# Side-chain replacements in a minibinder against a MarR-type protein

The starting design is a 63-residue minibinder with three helices, modelled against a largely helical surface of an HTH marR-type domain-containing protein.

Target sequence: MAQKKSADGRRRPDCGDRDDLLRDLGGVSRRYMASYALFNQALADQMGLHPTDLQCLNLLGLEPGPVTTGRIAALTGLTTGSATRLVDRLEKAGYVTRRRDTEDRRKVLVELVPCRMEELGSVWSKLNGAWWEMFEAYEDHEIALIATHMRRTAELSAAQIERLRSGQL

Starting design: SRVQEVVDAPLAIVKENMLPRIYRLLARLLKEIVEENKRRGGTDEEAIYEILKAFFLLLQPPE

Here is the predicted structure of the unmutated complex.
Amino acid sequence: MAQKKSADGRRRPDCGDRDDLLRDLGGVSRRYMASYALFNQALADQMGLHPTDLQCLNLLGLEPGPVTTGRIAALTGLTTGSATRLVDRLEKAGYVTRRRDTEDRRKVLVELVPCRMEELGSVWSKLNGAWWEMFEAYEDHEIALIATHMRRTAELSAAQIERLRSGQL
Amino acid sequence: SRVQEVVDAPLAIVKENMLPRIYRLLARLLKEIVEENKRRGGTDEEAIYEILKAFFLLLQPPE
């Protein structure tokens, strides 16, 4: 629904600062997310992977241990079938292995290959130093604010995803 | 030792490519992993897995 403008169609010079900041933040946020998607695509292309495959590797690294394909589906938002095909690609490329759980042999666990983790860490150290160096321009309280915003955004996103999945729009 | 060799290699790479702050962060993290593994009676293979996983994770963009 379109929002009505003020009678003269202009914002007051000194009353629009917050509105301008929020509008700019929205634009910056969209460009930032697009930029990350482009970087992720370029990196996946260099590795011969789909972007979703690379995202799965990152998510697997954050898990405390080996996981089922069902957990991978949940982490990636994929169907079970699509997650299975993703795991097939990663296994063929040598990034993960499958094994049966020793306590429940019906469970198949997926885990990262150690030497590939070492290789990826080396690549990341050479590529990603610039991102860490970028933060040298910020004071500690500014870094803390960024972290707070990211945490709050992740929590809100999770809640909104649940609303969408439950049909409570 | 084999575990120590796996600790030392990532640290050398980070020292060469990243800020000293990141080197110190990784060094502390890897020491904690080794110490925790010893406390729980873990195998060298378990320690090595966690060391390499931490190396992989730490060097992601902070975003």
């Amino acid at each position: 629904m379109a929002q009505k403008k003020s009678a003269d169609g202009r914002r007051r010079p000194d009353c629009g600062d917050r509105d301008d900041l929020l509008r700019d933040l929205g634009g910056v946020s969209r460009r930032y997310m697009a930029s990350y998607a482009l970087f992720n695509q370029a990196l996946a292309d260099q590795m011969g992977l789909h972007p979703t495959d690379l995202q799965c590797l990152n998510l697997l690294g954050l898990e405390p241990g080996p996981v089922t394909t069902g957990r991978i589906a949940a982490l990636t938002g994929l169907t079970t079938g699509s997650a299975t095909r993703l795991v097939d690609r990663l296994e063929k490329a040598g990034y993960v292995t499958r094994r049966r759980d020793t306590e429940d042999r019906r469970k198949v666990l997926v885990e990262l290959v150690p030497c590939r983790m070492e290789e990826l860490g080396s690549v990341w150290s050479k590529l990603n130093g610039a991102w860490w160096e970028m933060f040298e321009a910020y004071e500690d309280h500014e870094i803390a604010l960024i972290a707070t915003h990211m945490r709050r955004t992740a929590e809100l996103s999770a809640a909104q995803i649940e609303r969408l999945r439950s049909g409570q729009l | 030792s084999r575990v120590q060799e796996v600790v030392d290699a990532p640290l050398a790479i980070v020292k060469e490519n990243m800020l000293p702050r990141i080197y110190r962060l990784l060094a502390r993290l890897l020491k904690e992993i080794v110490e925790e593994n010893k406390r729980r009676g873990g195998t060298d293979e378990e320690a090595i897995y966690e060391i390499l996983k931490a190396f992989f994770l730490l060097l992601q963009p902070p975003e």

The binder's third helix lays Tyr49, Leu52, Phe55 and Leu59 along the target from Leu112 to Ser125, while binder Phe56 spans target Leu57 and Trp124. The binder's tail reaches target Tyr36 and Trp131, and binder Met18 and Ile22 meet target Trp132. Every structure and binding effect here is computed by a predictive model, not measured.

## 1. E63Q

Problem: What happens when E63Q removes the side-chain charge of the binder's last residue?

Solution: E63Q is predicted to be neutral. Glutamine still rests on target Tyr36 and hydrogen-bonds to Tyr32, now through backbone, so the charge appears dispensable. The starting design remains the best so far.

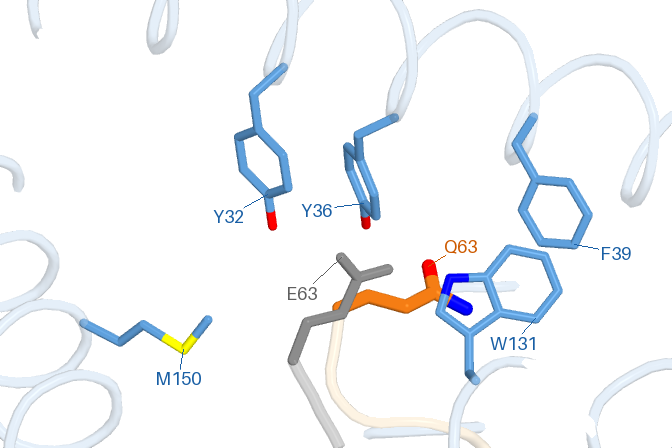
E63Q near target Tyr32 and Tyr36, with the old side chain gray, the new one orange and target residues blue. Each close-up shows one of several predicted models, with close polar atoms joined by dashes; the discussion ignores those that don't recur across predictions.

## 2. N17H+L59F

Problem: How does N17H+L59F, which adds rings to the first and third helices, fare?

Solution: The pair is expected to hurt and is dropped. Binder Asn17 only grazes target Ser125 and Lys126, whereas binder Leu59 lies against target Trp124 and Ser125. The candidate has no reliable placement, and neither replacement can be blamed alone.

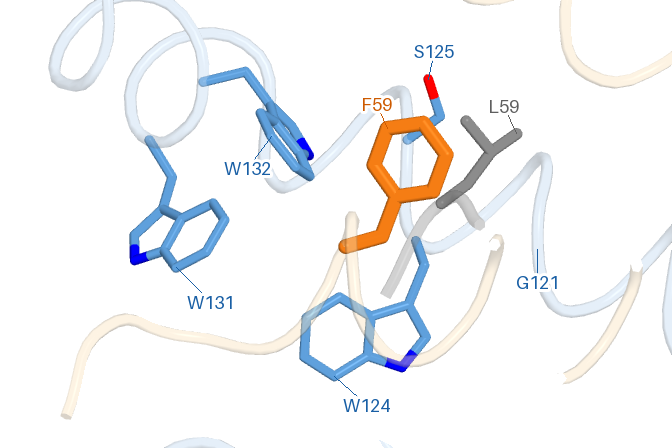
L59F beside target Gly121, Trp124 and Ser125.

## 3. Q60Y

Problem: What does Q60Y do at the start of the binder's tail?

Solution: Q60Y is predicted to be damaging and is not kept. The original glutamine hydrogen-bonds to target Asn58 and touches Trp124. A rigid ring may be unable to reproduce that arrangement, though the new contacts are uncertain.

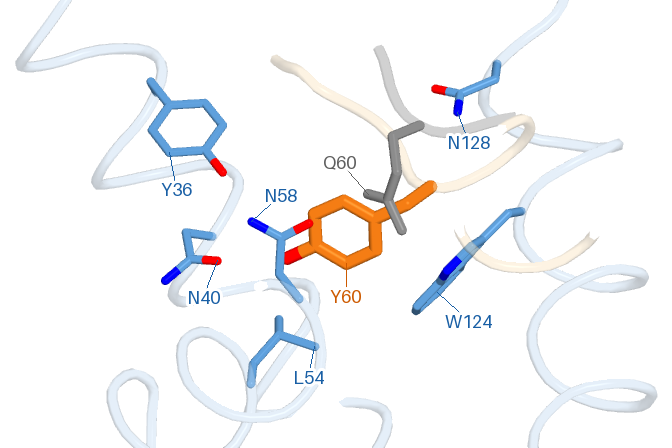
Q60Y with target Asn58, Trp124 and Asn128.

## 4. M18E+I22W

Problem: M18E+I22W puts a charge in the first loop and bulk in the second helix. What follows?

Solution: This candidate is predicted to be deleterious and is set aside. Both original residues contact target Trp132, and the methionine also covers target Ser125 and Gly129. Burying a charge or crowding the tryptophan could be responsible, but no dependable complex emerges to distinguish them.

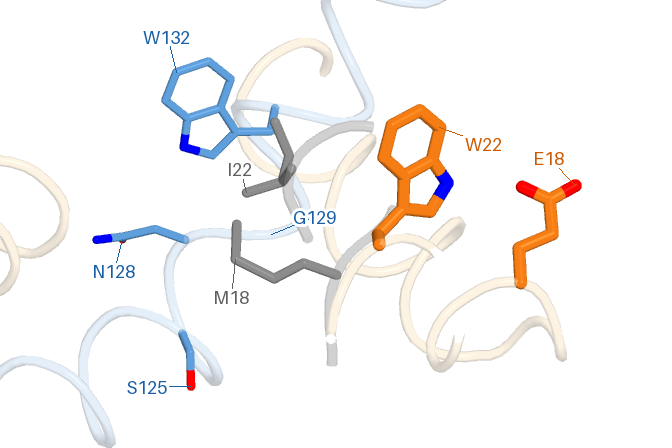
M18E+I22W laid onto the earlier design's pose, near target Ser125, Gly129 and Trp132.

## 5. I22H+Y49V

Problem: What is the effect of I22H+Y49V, in the second and third helices?

Solution: Together they are expected to hurt, so neither is retained. Binder Ile22 originally meets target Trp132, and binder Tyr49 covers target Leu112 and Met117. Polar histidine and short valine might each weaken nonpolar packing, although the candidate's position is unresolved.

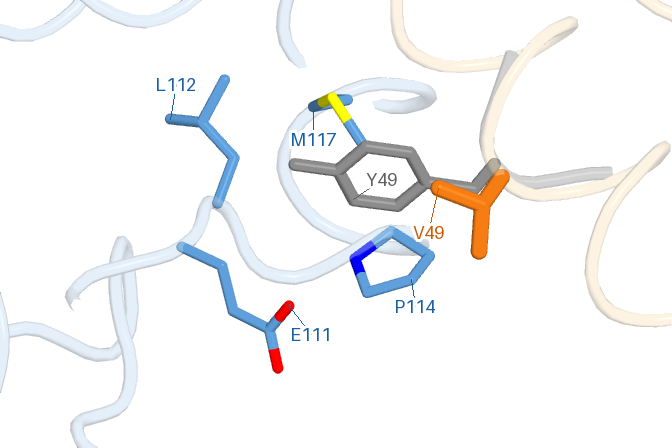
Y49V overlaid on the earlier design's pose, beside target Leu112 and Met117.

## 6. F55Q

Problem: F55Q trades a ring for an amide in the third helix. How does it compare?

Solution: The trade is predicted to be damaging, and phenylalanine stays. Its ring lies across target Glu118, Gly121 and Ser122. Glutamine yields no trustworthy placement, plausibly because a flexible polar group covers the flat surface around a glycine poorly.

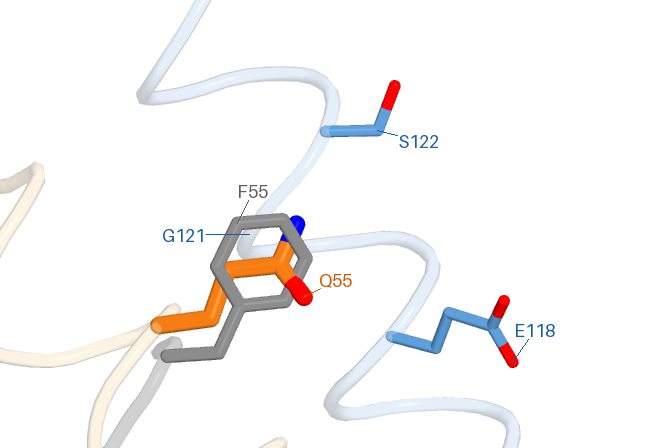
F55Q against target Glu118, Gly121 and Ser122.

## 7. N17M

Problem: What comes of N17M, a longer, nonpolar side chain in the first helix?

Solution: N17M is expected to hurt and is discarded. The asparagine only brushes target Ser125 and Lys126, yet with methionine the binder cannot be placed reliably. Such light contacts do not explain the result.

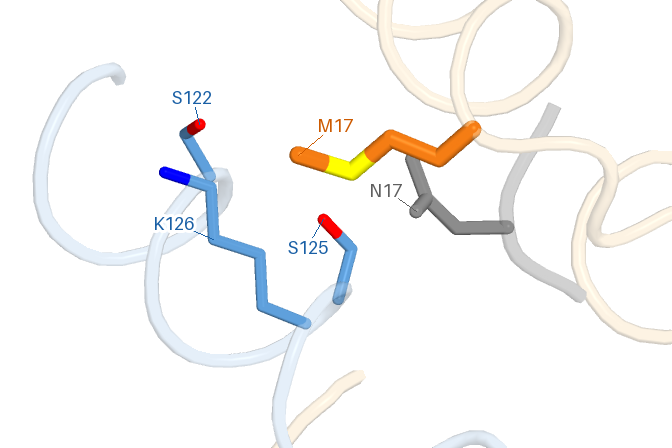
N17M near target Ser122, Ser125 and Lys126.

## 8. L52R

Problem: How does the design respond to a positive charge from L52R in the third helix?

Solution: L52R is predicted to be deleterious, so leucine remains. The leucine nestles against target Pro114, Met117 and Glu118. Arginine could in principle pair with that glutamate, but no convincing complex results, suggesting that nonpolar fit matters more.

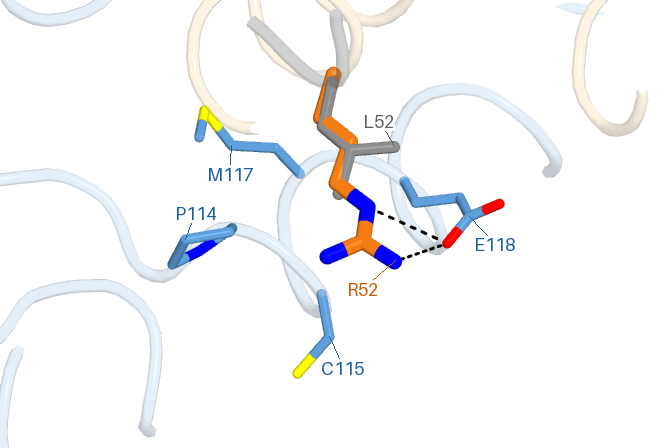
L52R beside target Pro114, Met117 and Glu118.

## 9. P61Y

Problem: What happens when P61Y replaces a proline in the tail?

Solution: The replacement is expected to hurt and is left behind. The proline touches target Asn128 and Trp131 and restricts the binder's backbone. Tyrosine may loosen the tail or crowd the site; its own contacts are unclear.

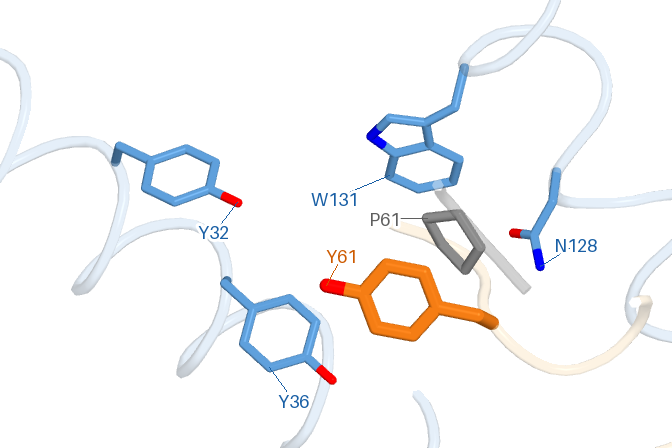
P61Y superimposed on the earlier design's pose, near target Asn128 and Trp131.

## 10. L59Q

Problem: How does L59Q, a polar replacement at the end of the third helix, fare?

Solution: L59Q is predicted to be damaging, leaving the starting design the best so far. The leucine contacts target Trp124 and Ser125, with a backbone hydrogen bond to Asn128. Glutamine's long, flexible side chain may fit poorly, though no reliable structure confirms this.

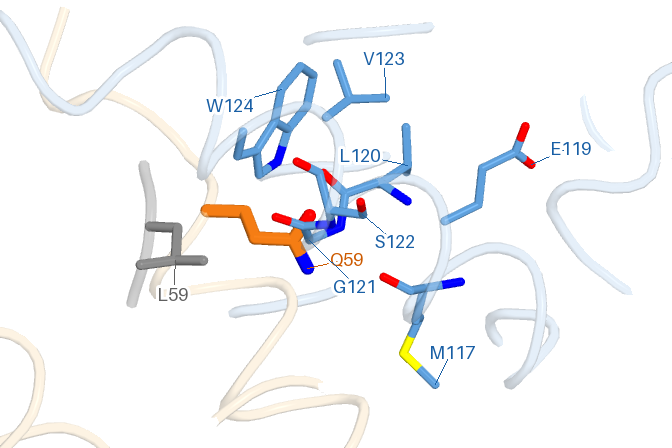
L59Q laid onto the earlier design's pose, with target Gly121 and Trp124.

## 11. L59T

Problem: What does L59T do at the same position?

Solution: L59T is predicted to be strongly advantageous and is carried forward. Threonine keeps the contacts with target Trp124, Ser125 and Asn128 and adds Gly121, while binder Phe56 gains target Met117. A short, branched side chain probably lets the helices settle closer. Polarity alone is an unlikely cause, given the glutamine result.

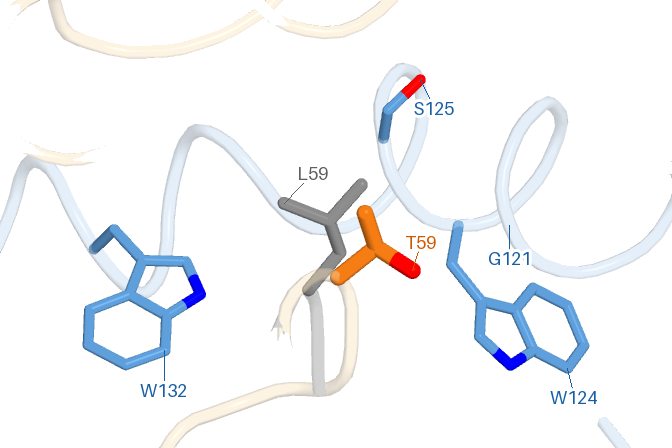
L59T among target Gly121, Trp124 and Ser125.

## 12. L19P+E63L

Problem: With binder Thr59 in place, what is the effect of L19P+E63L in the first loop and tail?

Solution: The pair is predicted to be beneficial and joins the best design so far. Binder Leu19 contacts target Glu133 and Glu136, whereas proline contacts Trp132 and Glu133. Binder Glu63, by now only skimming target Tyr32, Tyr36 and Met150, gives way to a leucine seated on target Tyr36 and Trp131. A stiffer loop, better nonpolar packing or both could account for the gain.

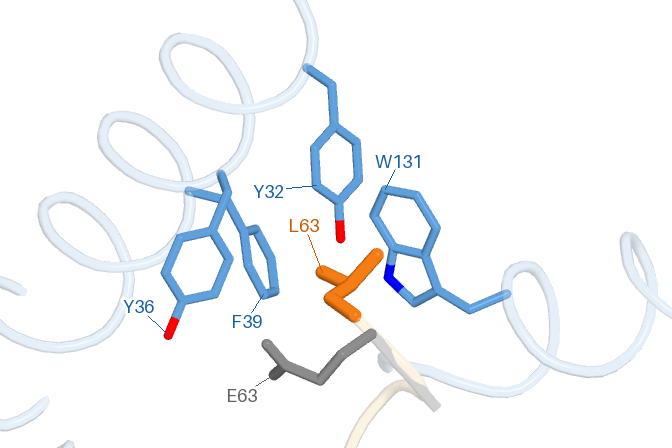
E63L near target Tyr32, Tyr36 and Trp131.

## 13. F56K+L57F

Problem: What follows when F56K+L57F changes neighbours in the third helix?

Solution: The candidate is predicted to be severely deleterious and is dropped. Binder Phe56 sits among target Leu57, Met117, Leu120 and Trp124. Lysine hydrogen-bonds to the backbone of target Leu57 but loses Trp124, and binder Lys53 loses target Met117. Binder position 57 touches target Leu62 either way. Charge in a nonpolar pocket is a plausible cause, but the replacements are not tested separately.

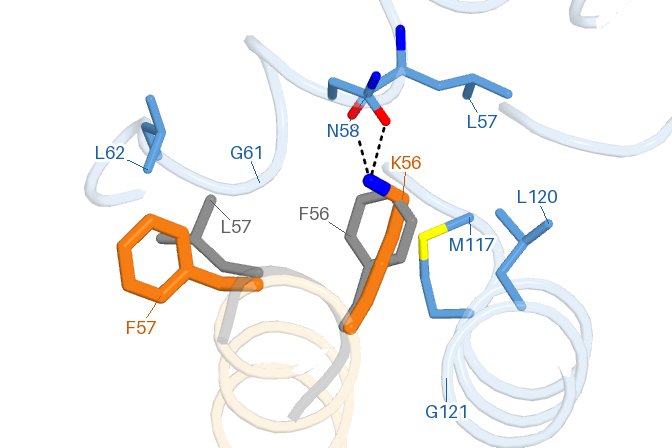
F56K+L57F with target Leu57, Leu62, Met117 and Leu120.

## 14. L52V

Problem: How does L52V, one carbon smaller and still nonpolar, compare?

Solution: L52V is expected to hurt and is not adopted. Valine retains target Pro114, Met117 and Glu118, but binder Tyr49 and Lys53 both lose target Met117, and binder Gln60 loses a backbone hydrogen bond to target Trp132. The shorter side chain may shift how the whole helix sits.

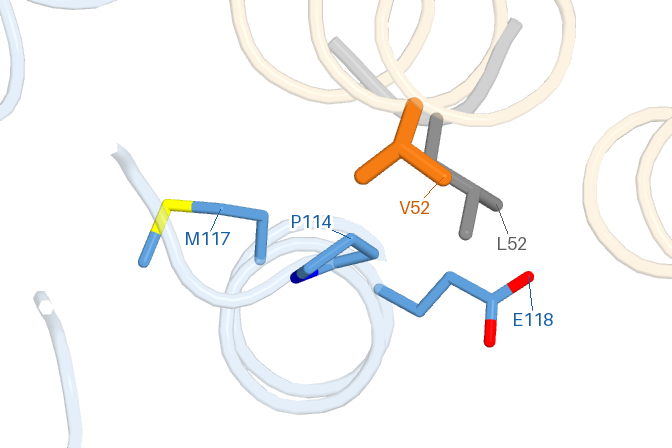
L52V against target Pro114, Met117 and Glu118.

## 15. F55G

Problem: What happens when F55G removes a side chain from the third helix?

Solution: F55G is predicted to be highly damaging and is rejected. Glycine makes no lasting contact where the ring covers target Glu118, Gly121 and Ser122, and it may also destabilize the helix. Binder Asn17 gains a hydrogen bond to target Ser125 and binder Leu58 meets target Trp132, but these do not compensate.

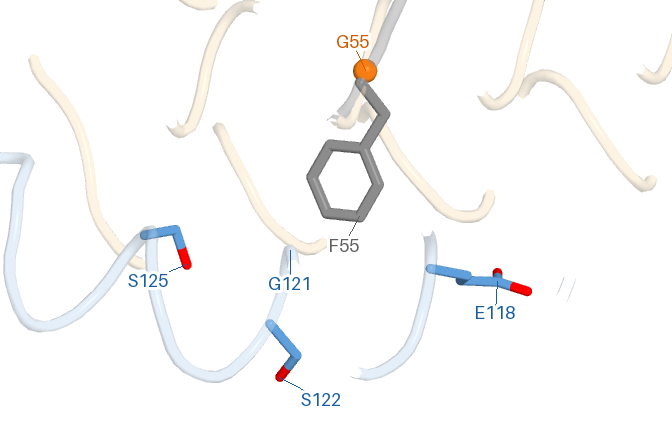
F55G beside target Glu118, Gly121 and Ser122.

## 16. L57V

Problem: What does shortening binder Leu57 with L57V do in the third helix?

Solution: L57V is expected to help and is kept. Leucine contacts target Leu62, while valine contacts both Gly61 and Leu62. The compact side chain probably allows a closer approach to the target's glycine.

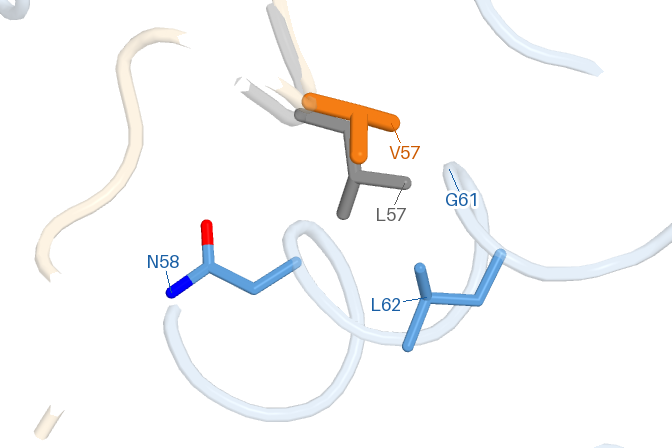
L57V near target Asn58, Gly61 and Leu62.

## The resulting design and what the target favors

The best design overall carries L19P+L57V+L59T+E63L. It is predicted to be far better than the start, and its interface is modelled with confidence.

Final sequence: SRVQEVVDAPLAIVKENMPPRIYRLLARLLKEIVEENKRRGGTDEEAIYEILKAFFVLTQPPL

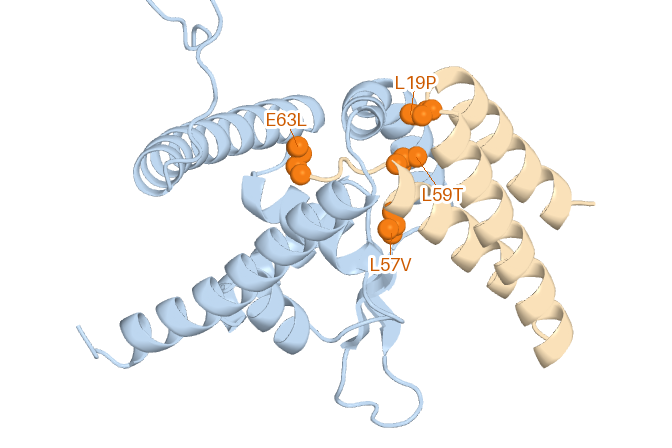
The whole final complex, with the target pale blue, the binder pale orange and side chains that differ from the start as orange spheres.

The predictions favor an interface built on the binder's third helix. Binder Leu52 supplies nonpolar reach toward target Met117, binder Phe55 lays a ring over target Gly121, and binder Phe56 fills the site around target Leu120 and Trp124. Binder positions 57 and 59 favor short, branched side chains: valine beside target Gly61 and threonine beside target Gly121.

Around this core, the predictions favor keeping binder Asn17, Gln60 and Pro61. Binder Met18, Pro19 and Ile22 on target Trp132, binder Tyr49 on target Met117 and binder Leu63 on target Tyr36 and Trp131 also appear suitable, though the evidence comes from paired replacements. The predictions argue against charge in the nonpolar core, shortening binder Leu52, removing the ring of binder Phe55, and tyrosine at binder position 60 or 61.